A binder for this site on a Pseudomonas nucleotidyltransferase domain-containing protein has to cover exposed hydrophobic side chains that lie among charged and polar ones, across both helices and strands. Burying the greasy patches is favorable, but any charged group buried along with them loses its water and needs a partner in return.

Target sequence: MINSYKEDLSYKEDLLIYGFGSYFNGRTEFQDIDLLIVHDNTDEKSCTFAIKLKEIFSTQINDAHISILSKKEVMQLDFIRKSKSILIGSVSSNAMSIEAIAIREKIIGQHPAPSRNTHNVEM

Starting design, a 64-residue minibinder: MSREEREEREEREIERLAKEIAELMGPLLSSLNYRFFLKRLGAGSTPSKRLKQAKTLKRILEED

Predicted structure:
């Protein structure tokens, strides 16, 4: 009797989300938000997860500049050290929509945005 | 000059930067990752934002 279920596990990964630049390492109200998505593998499916997550963040976070690297690329380029990135959290590939919201709230919560309190109706 | 013409210019500049970034990454992209790298670089927001993203990535990769 042979049991194998490696195929189910191969469809899931956790994507790591890092922040870098002055938004995360400085004190400003109007800076670009630099993000890095790190995906686990180098195959097309893993890249597709990262691309989909980038598209989600791009619609949810104004002024975000989002880079994508694989875990292998991050390690071999020493990118986390070079960029002084900090880890924000992770997103599961099979729960991206829900978990991306939680990451967005962490990012925005560092600099709350009051701009929606004002409505320009005159003029 | 139209918005489409400006965005086309930005797309060409992004493509030039993509080649420079690929050279900086070197062996990491020698066989399996180049097509996926282009997709990862090109995905997402407006050409203007992608251009700034590409410039930031290149700057960090040039640092030793």

All structures and binding effects here are model predictions, and experiments might show something different.

The binder has three helices. Helix 1 and the loop after it lie against the target's Glu73, Gln76 and Leu77, and helix 2 faces the target's Cys47 and Ile51. Helix 3 runs from the target strand carrying His65 to the patch around Phe79. Each round makes one substitution in the running best, which at first is the starting design.

Round 1 makes Leu41Ile in binder helix 2, where the leucine only grazes the target's Lys54. The result is a large predicted loss. Residue 41 now forms a backbone hydrogen bond with Lys54, and binder Gln53 picks up the target's His65, so the contacts do not explain the drop. Isoleucine branches close to the backbone and may fit this helix less comfortably.

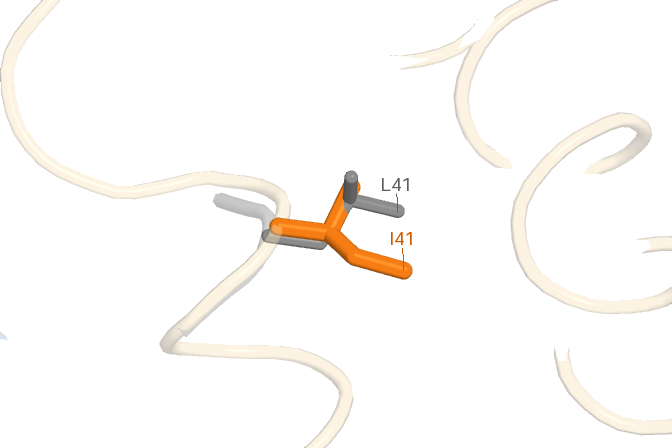
Leu41Ile, with the old side chain in gray and the new one in orange; target residues, blue in these close-ups, are too distant to appear here. Throughout, dashed lines are the polar contacts of just the one model drawn; the text counts only contacts that most of the models share.

In round 2, Lys52Pro replaces a helix 3 lysine that rests against the target's His65. Predicted binding is essentially unchanged, and the starting design stays in place. Proline keeps the His65 contact, while elsewhere binder Asn33 gains a hydrogen bond to the target's Thr42 and binder Gln53 trades the target's Ser67 for His65. The lysine's charge seems to add little in this setting.

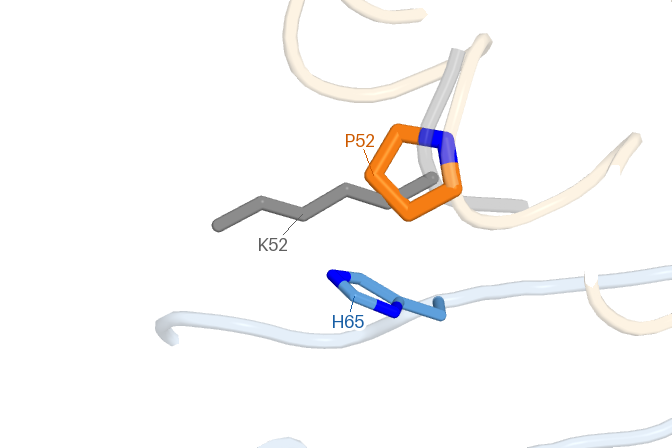
Lys52Pro beside the target's His65.

Round 3 tries Leu57Ile, also in helix 3, at a leucine packed against the target's Phe79. This variant is a poorer predicted binder. The isoleucine touches the target's Ser67 instead, and binder Leu28 loses the target's Leu77. Giving up an aromatic partner for a small polar one probably weakens the hydrophobic packing.

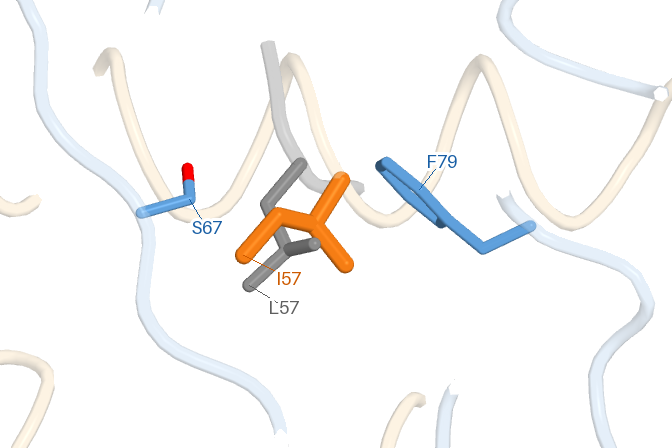
Leu57Ile with the target's Ser67 and Phe79.

Ser45, in the loop between binder helices 2 and 3, has only a glancing contact with the target's Ser58, and round 4 makes Ser45Glu. A predicted loss follows. The glutamate lies against the target's Lys54 and hydrogen-bonds to Ser58, and other contacts form nearby. However, binder Ala43 loses its backbone hydrogen bond with Lys54, and binder Gln53 loses its bond to the backbone of the target's Ile66. The new interactions may be worth less than those they displace.

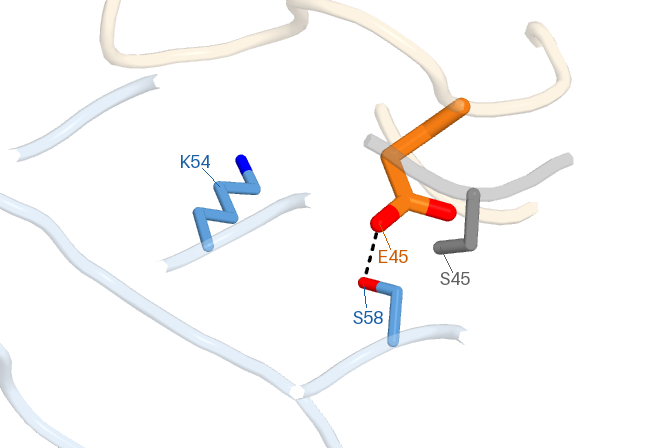
Ser45Glu with the target's Lys54 and Ser58.

Round 5 makes Gln53Glu in helix 3. The glutamine hydrogen-bonds to the target's Lys54 and Ile66 backbone, and packs against Ile66 and Ser67. The substitution brings a predicted gain and enters the running best. Glutamate keeps the backbone bond, lies against the target's His65 and Ile66, and forms a salt bridge with Lys54, although binder Arg40 gives up its backbone bond to that lysine. Adding a complementary charge with almost no change in shape is the likely advantage.

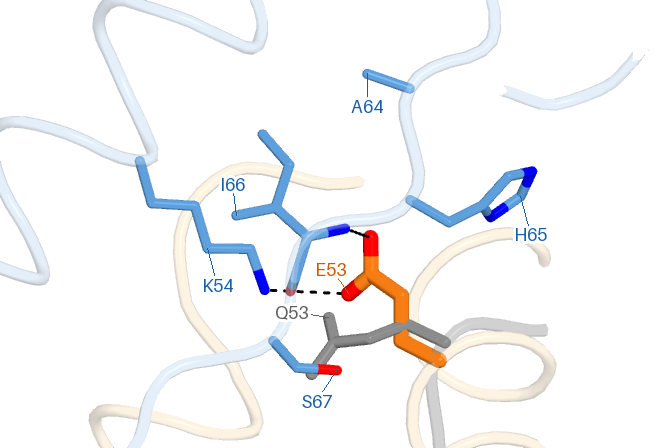
Gln53Glu with the target's Lys54 and residues Ala64 to Ser67.

Round 6 turns to helix 2 with Arg40Gln. The arginine forms a salt bridge with the target's Glu73, hydrogen-bonds to His39, and packs against His39, Cys47, Ile51 and Ile68. The variant is a much poorer predicted binder. Glutamine retains only the Ile68 packing and adds a backbone bond with the target's Lys54, while binder Ala43 lets go of Ile51 and Lys54. Arginine appears to serve twice over, with a long stem for the hydrophobic surface and a charged tip for the polar groups.

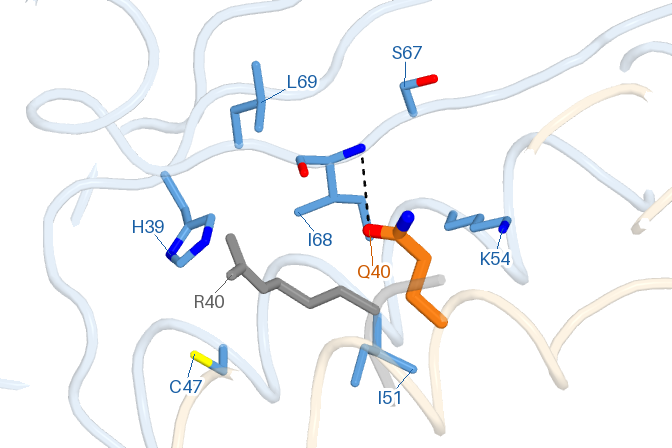
Arg40Gln among the target's His39, Cys47, Ile51, Lys54 and Ile68.

Leu28Lys, in round 7, alters the loop after helix 1, where the binder's leucine nestles against the target's Lys72, Glu73, Gln76 and Leu77. It registers as a predicted loss. The lysine makes no lasting contact with the target, even with Glu73 nearby. This surface seems to offer mainly nonpolar packing, and a flexible charged side chain may prefer water.

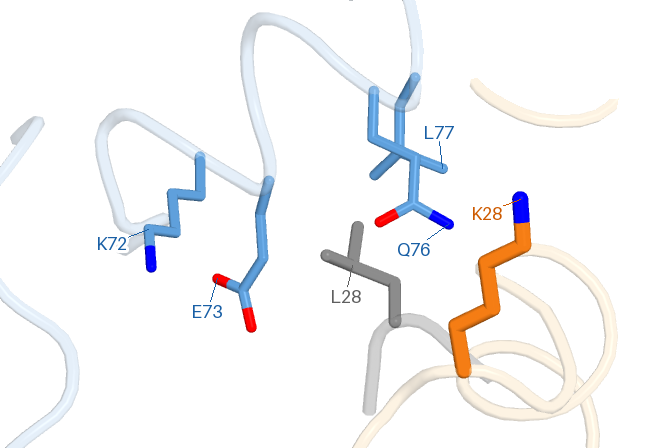
Leu28Lys near the target's Lys72, Glu73, Gln76 and Leu77.

Round 8 tests Lys52Tyr. In the running best, this binder lysine touches the target's His65 and now also forms a salt bridge with the target's Asp32. There is no appreciable predicted gain or loss, and the lysine stays. Tyrosine keeps the His65 contact without the salt bridge, which suggests that the charge pair is worth little or that the ring makes up for it.

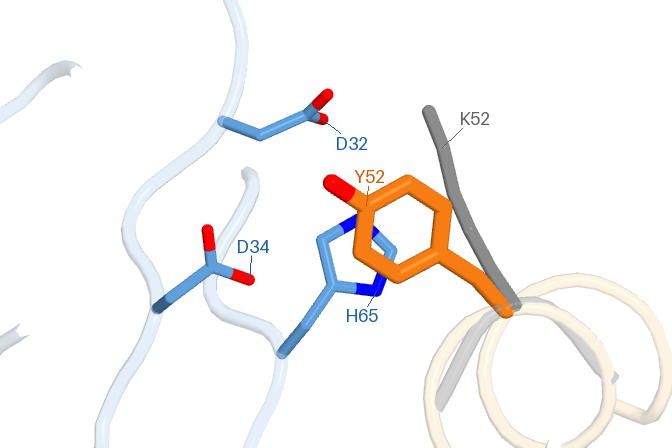
Lys52Tyr with the target's Asp32, Asp34 and His65.

In round 9, Leu61Met changes a helix 3 residue that sits against the target's Leu77 and Phe79. The design becomes a poorer predicted binder. Methionine holds on to Leu77 and gains a backbone hydrogen bond with the target's Lys82, but leaves Phe79. Leucine's compact, forked shape may fill this hydrophobic patch better than a slender, flexible chain.

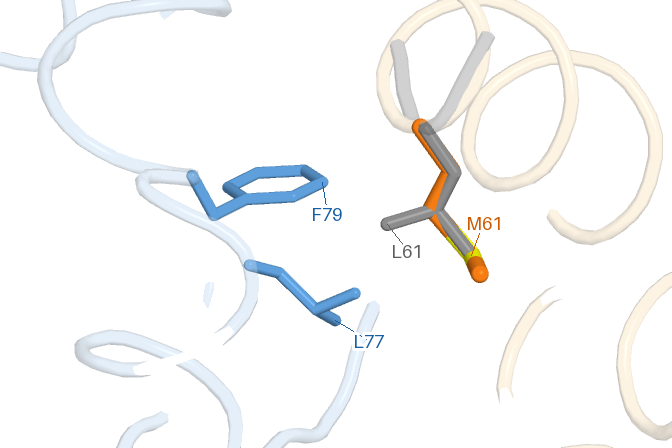
Leu61Met with the target's Leu77 and Phe79.

Round 10 makes Glu63Gln in the binder's tail, where the glutamate lies against the target's Lys82 and shares a backbone hydrogen bond with it. Predicted binding holds about level, so the substitution is not adopted. The packing goes but the backbone bond remains. Since the glutamate makes no salt bridge there, its charge probably matters little.

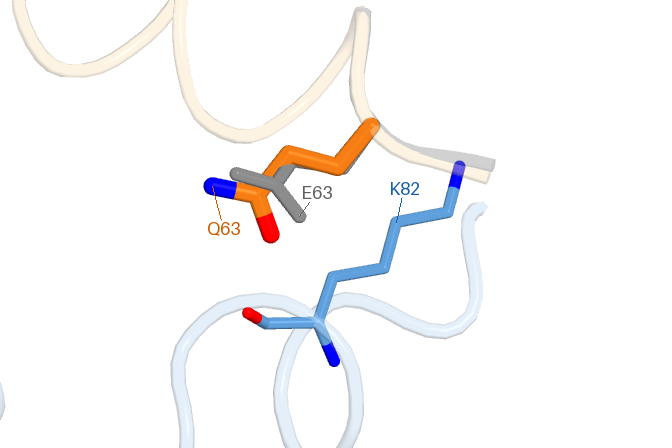
Glu63Gln beside the target's Lys82.

Round 11 brings Phe36Trp to helix 2, whose phenylalanine covers the target's Glu44 and Cys47. This is a better predicted binder and becomes the running best, with Glu53 retained. Tryptophan keeps both partners and extends to the target's Ile51. Elsewhere, binder Lys49 bonds to the backbone of the target's Ala64, and binder Asp64 gains a backbone bond with the target's Arg81. The larger ring plausibly helps by burying more hydrophobic surface.

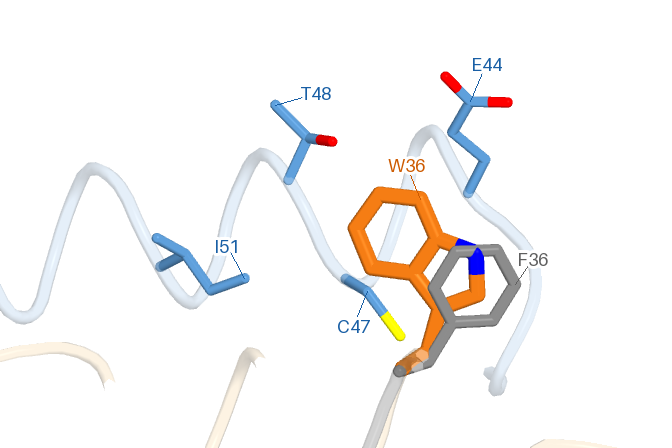
Phe36Trp against the target's Glu44, Cys47, Thr48 and Ile51.

Met25Tyr, in round 12, replaces a helix 1 methionine packed against the target's Glu73 and Leu77. The predicted loss is large. Tyrosine touches only Leu77, and other contacts fall away, including binder Leu28 with the target's Gln76 and binder Leu61 with the target's Phe79. The rigid ring may be too bulky here, unsettling its neighbors.

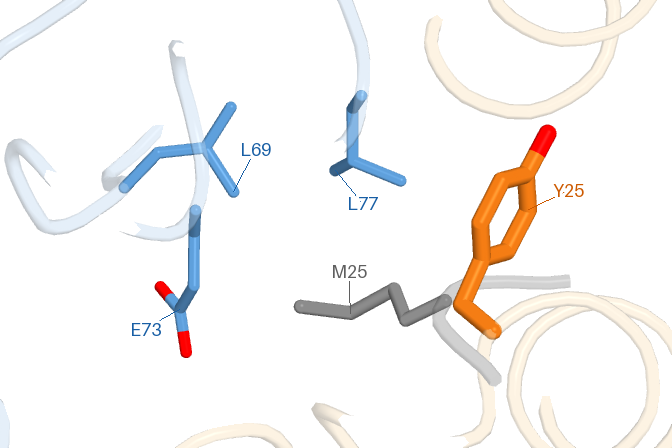
Met25Tyr with the target's Leu69, Glu73 and Leu77.

Round 13 repeats Leu57Ile, now in the design carrying Trp36 and Glu53, where the leucine still meets the target's Phe79. It gives a far poorer predicted binder. This time isoleucine touches both Ser67 and Phe79 on the target, but binder Leu61 loses Phe79 and binder Glu63 loses the target's Lys82, which instead forms a backbone bond with Leu61. Taken with round 3, this suggests that isoleucine's shape disturbs the surrounding packing whether or not it reaches Phe79.

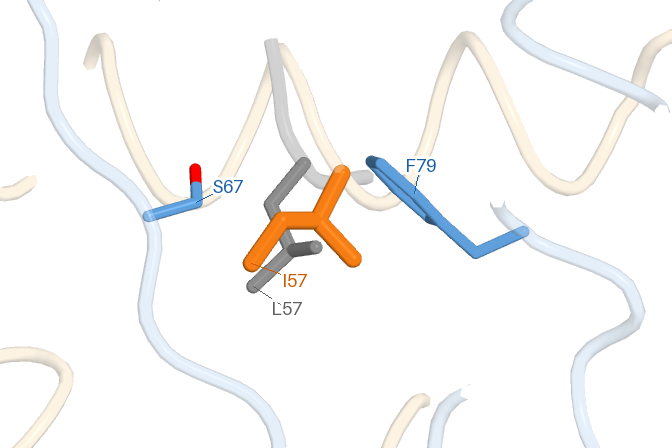
Leu57Ile in the updated design, with the target's Ser67 and Phe79.

Round 14 makes Ser30Asn in the loop between binder helices 1 and 2, at a serine with no persistent target contact. A predicted gain results, and Asn30 joins Trp36 and Glu53 in the running best. The asparagine also stays clear of the target, so the contacts offer no explanation. An effect on the loop's shape is possible.

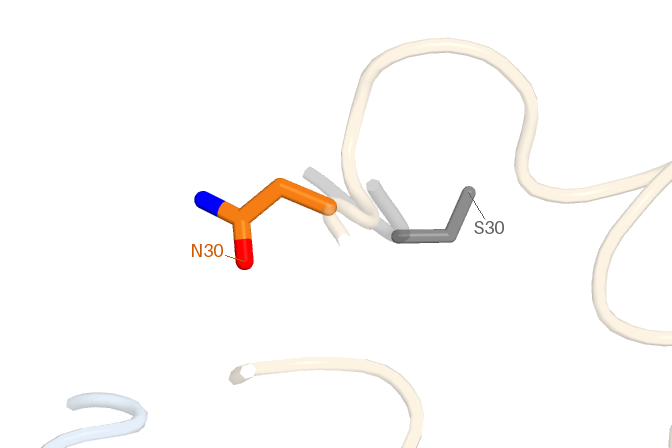
Ser30Asn, with the old binder overlaid on the new pose and no target residue near enough to draw.

Round 15 tries Glu53Trp, replacing the binder glutamate that pairs with the target's Lys54, bonds to the Ile66 backbone and lies against His65 and Ile66. The outcome is a large predicted loss. Tryptophan packs instead against the target's Ser67, Leu69 and Phe79, while binder Leu28 loses the target's Leu77 and binder Thr56 loses the target's Phe20. Binder Arg40 and Ser45 pick up hydrogen bonds with Lys54, but these and the ring's packing apparently cannot replace a well-placed carboxylate.

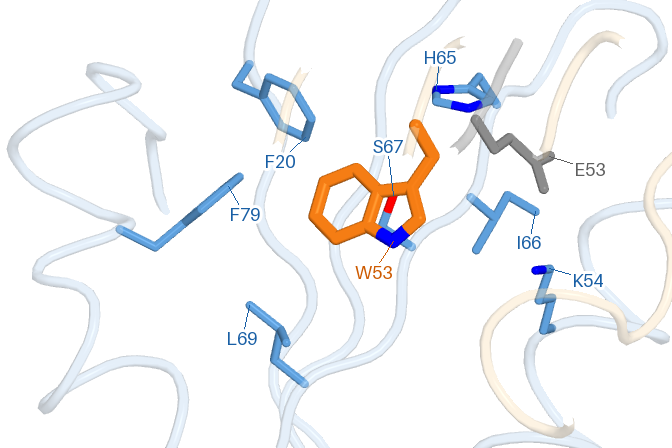
Glu53Trp amid the target's Phe20, Lys54, His65 to Ser67, Leu69 and Phe79.

Round 16 returns to Lys52Pro, with the binder lysine engaging the target's Asp32 and His65. The variant is a much poorer predicted binder than the running best. The proline has no stable target contact, and the binder shifts on the target. Because tyrosine gives up the salt bridge without penalty in round 8, that alone is an unlikely cause. Proline may strain helix 3 in a way this design cannot absorb, though the contacts do not show why round 2 differs.

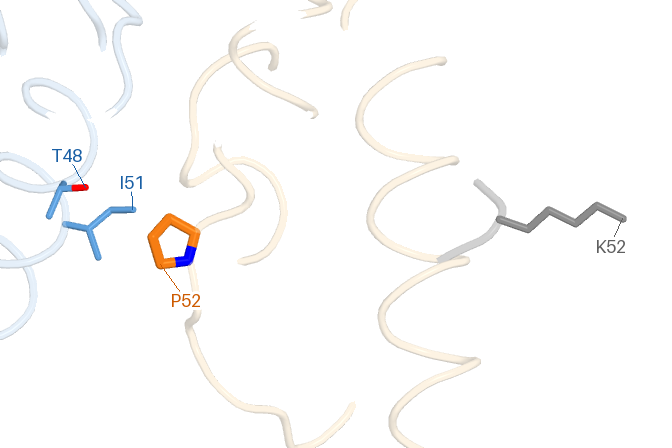
Lys52Pro, with the old binder overlaid on the new pose and the target's Thr48 and Ile51 drawn.

The best design overall comes from round 14 and carries Ser30Asn, Phe36Trp and Gln53Glu. It is a far better predicted binder than the start, and its interface is modelled with confidence.

Final sequence: MSREEREEREEREIERLAKEIAELMGPLLNSLNYRWFLKRLGAGSTPSKRLKEAKTLKRILEED

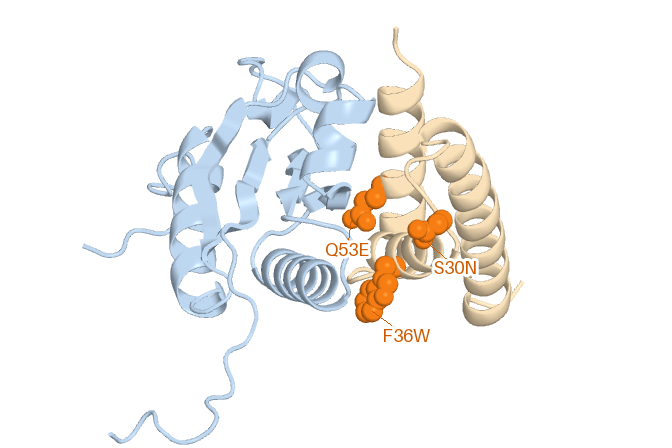
The final complex, with the target in pale blue, the binder in pale orange and the side chains that differ from the start as orange spheres.

For this target, the predictions favor firm hydrophobic packing anchored by well-placed charges. Binder position 40 wants arginine, spanning the target's Cys47, Ile51 and Ile68 and pairing with Glu73. Position 53 wants glutamate, serving the target's Lys54 and Ile66 backbone, and position 36 prefers tryptophan over the target's Cys47 and Ile51. Methionine at binder position 25 and leucines at 28, 57 and 61 suit the target surface around Leu77 and Phe79. Asparagine is favored at binder position 30 for unclear reasons, while the charges at 52 and 63 look replaceable.

In the binder, the predictions argue against bulky rings at 25 and 53, lysine at 28, glutamine at 40, glutamate at 45, isoleucine at 41 and 57, and methionine at 61. Proline at 52 is also a risk, since a substitution tolerated in one design can carry a large predicted cost in a close relative.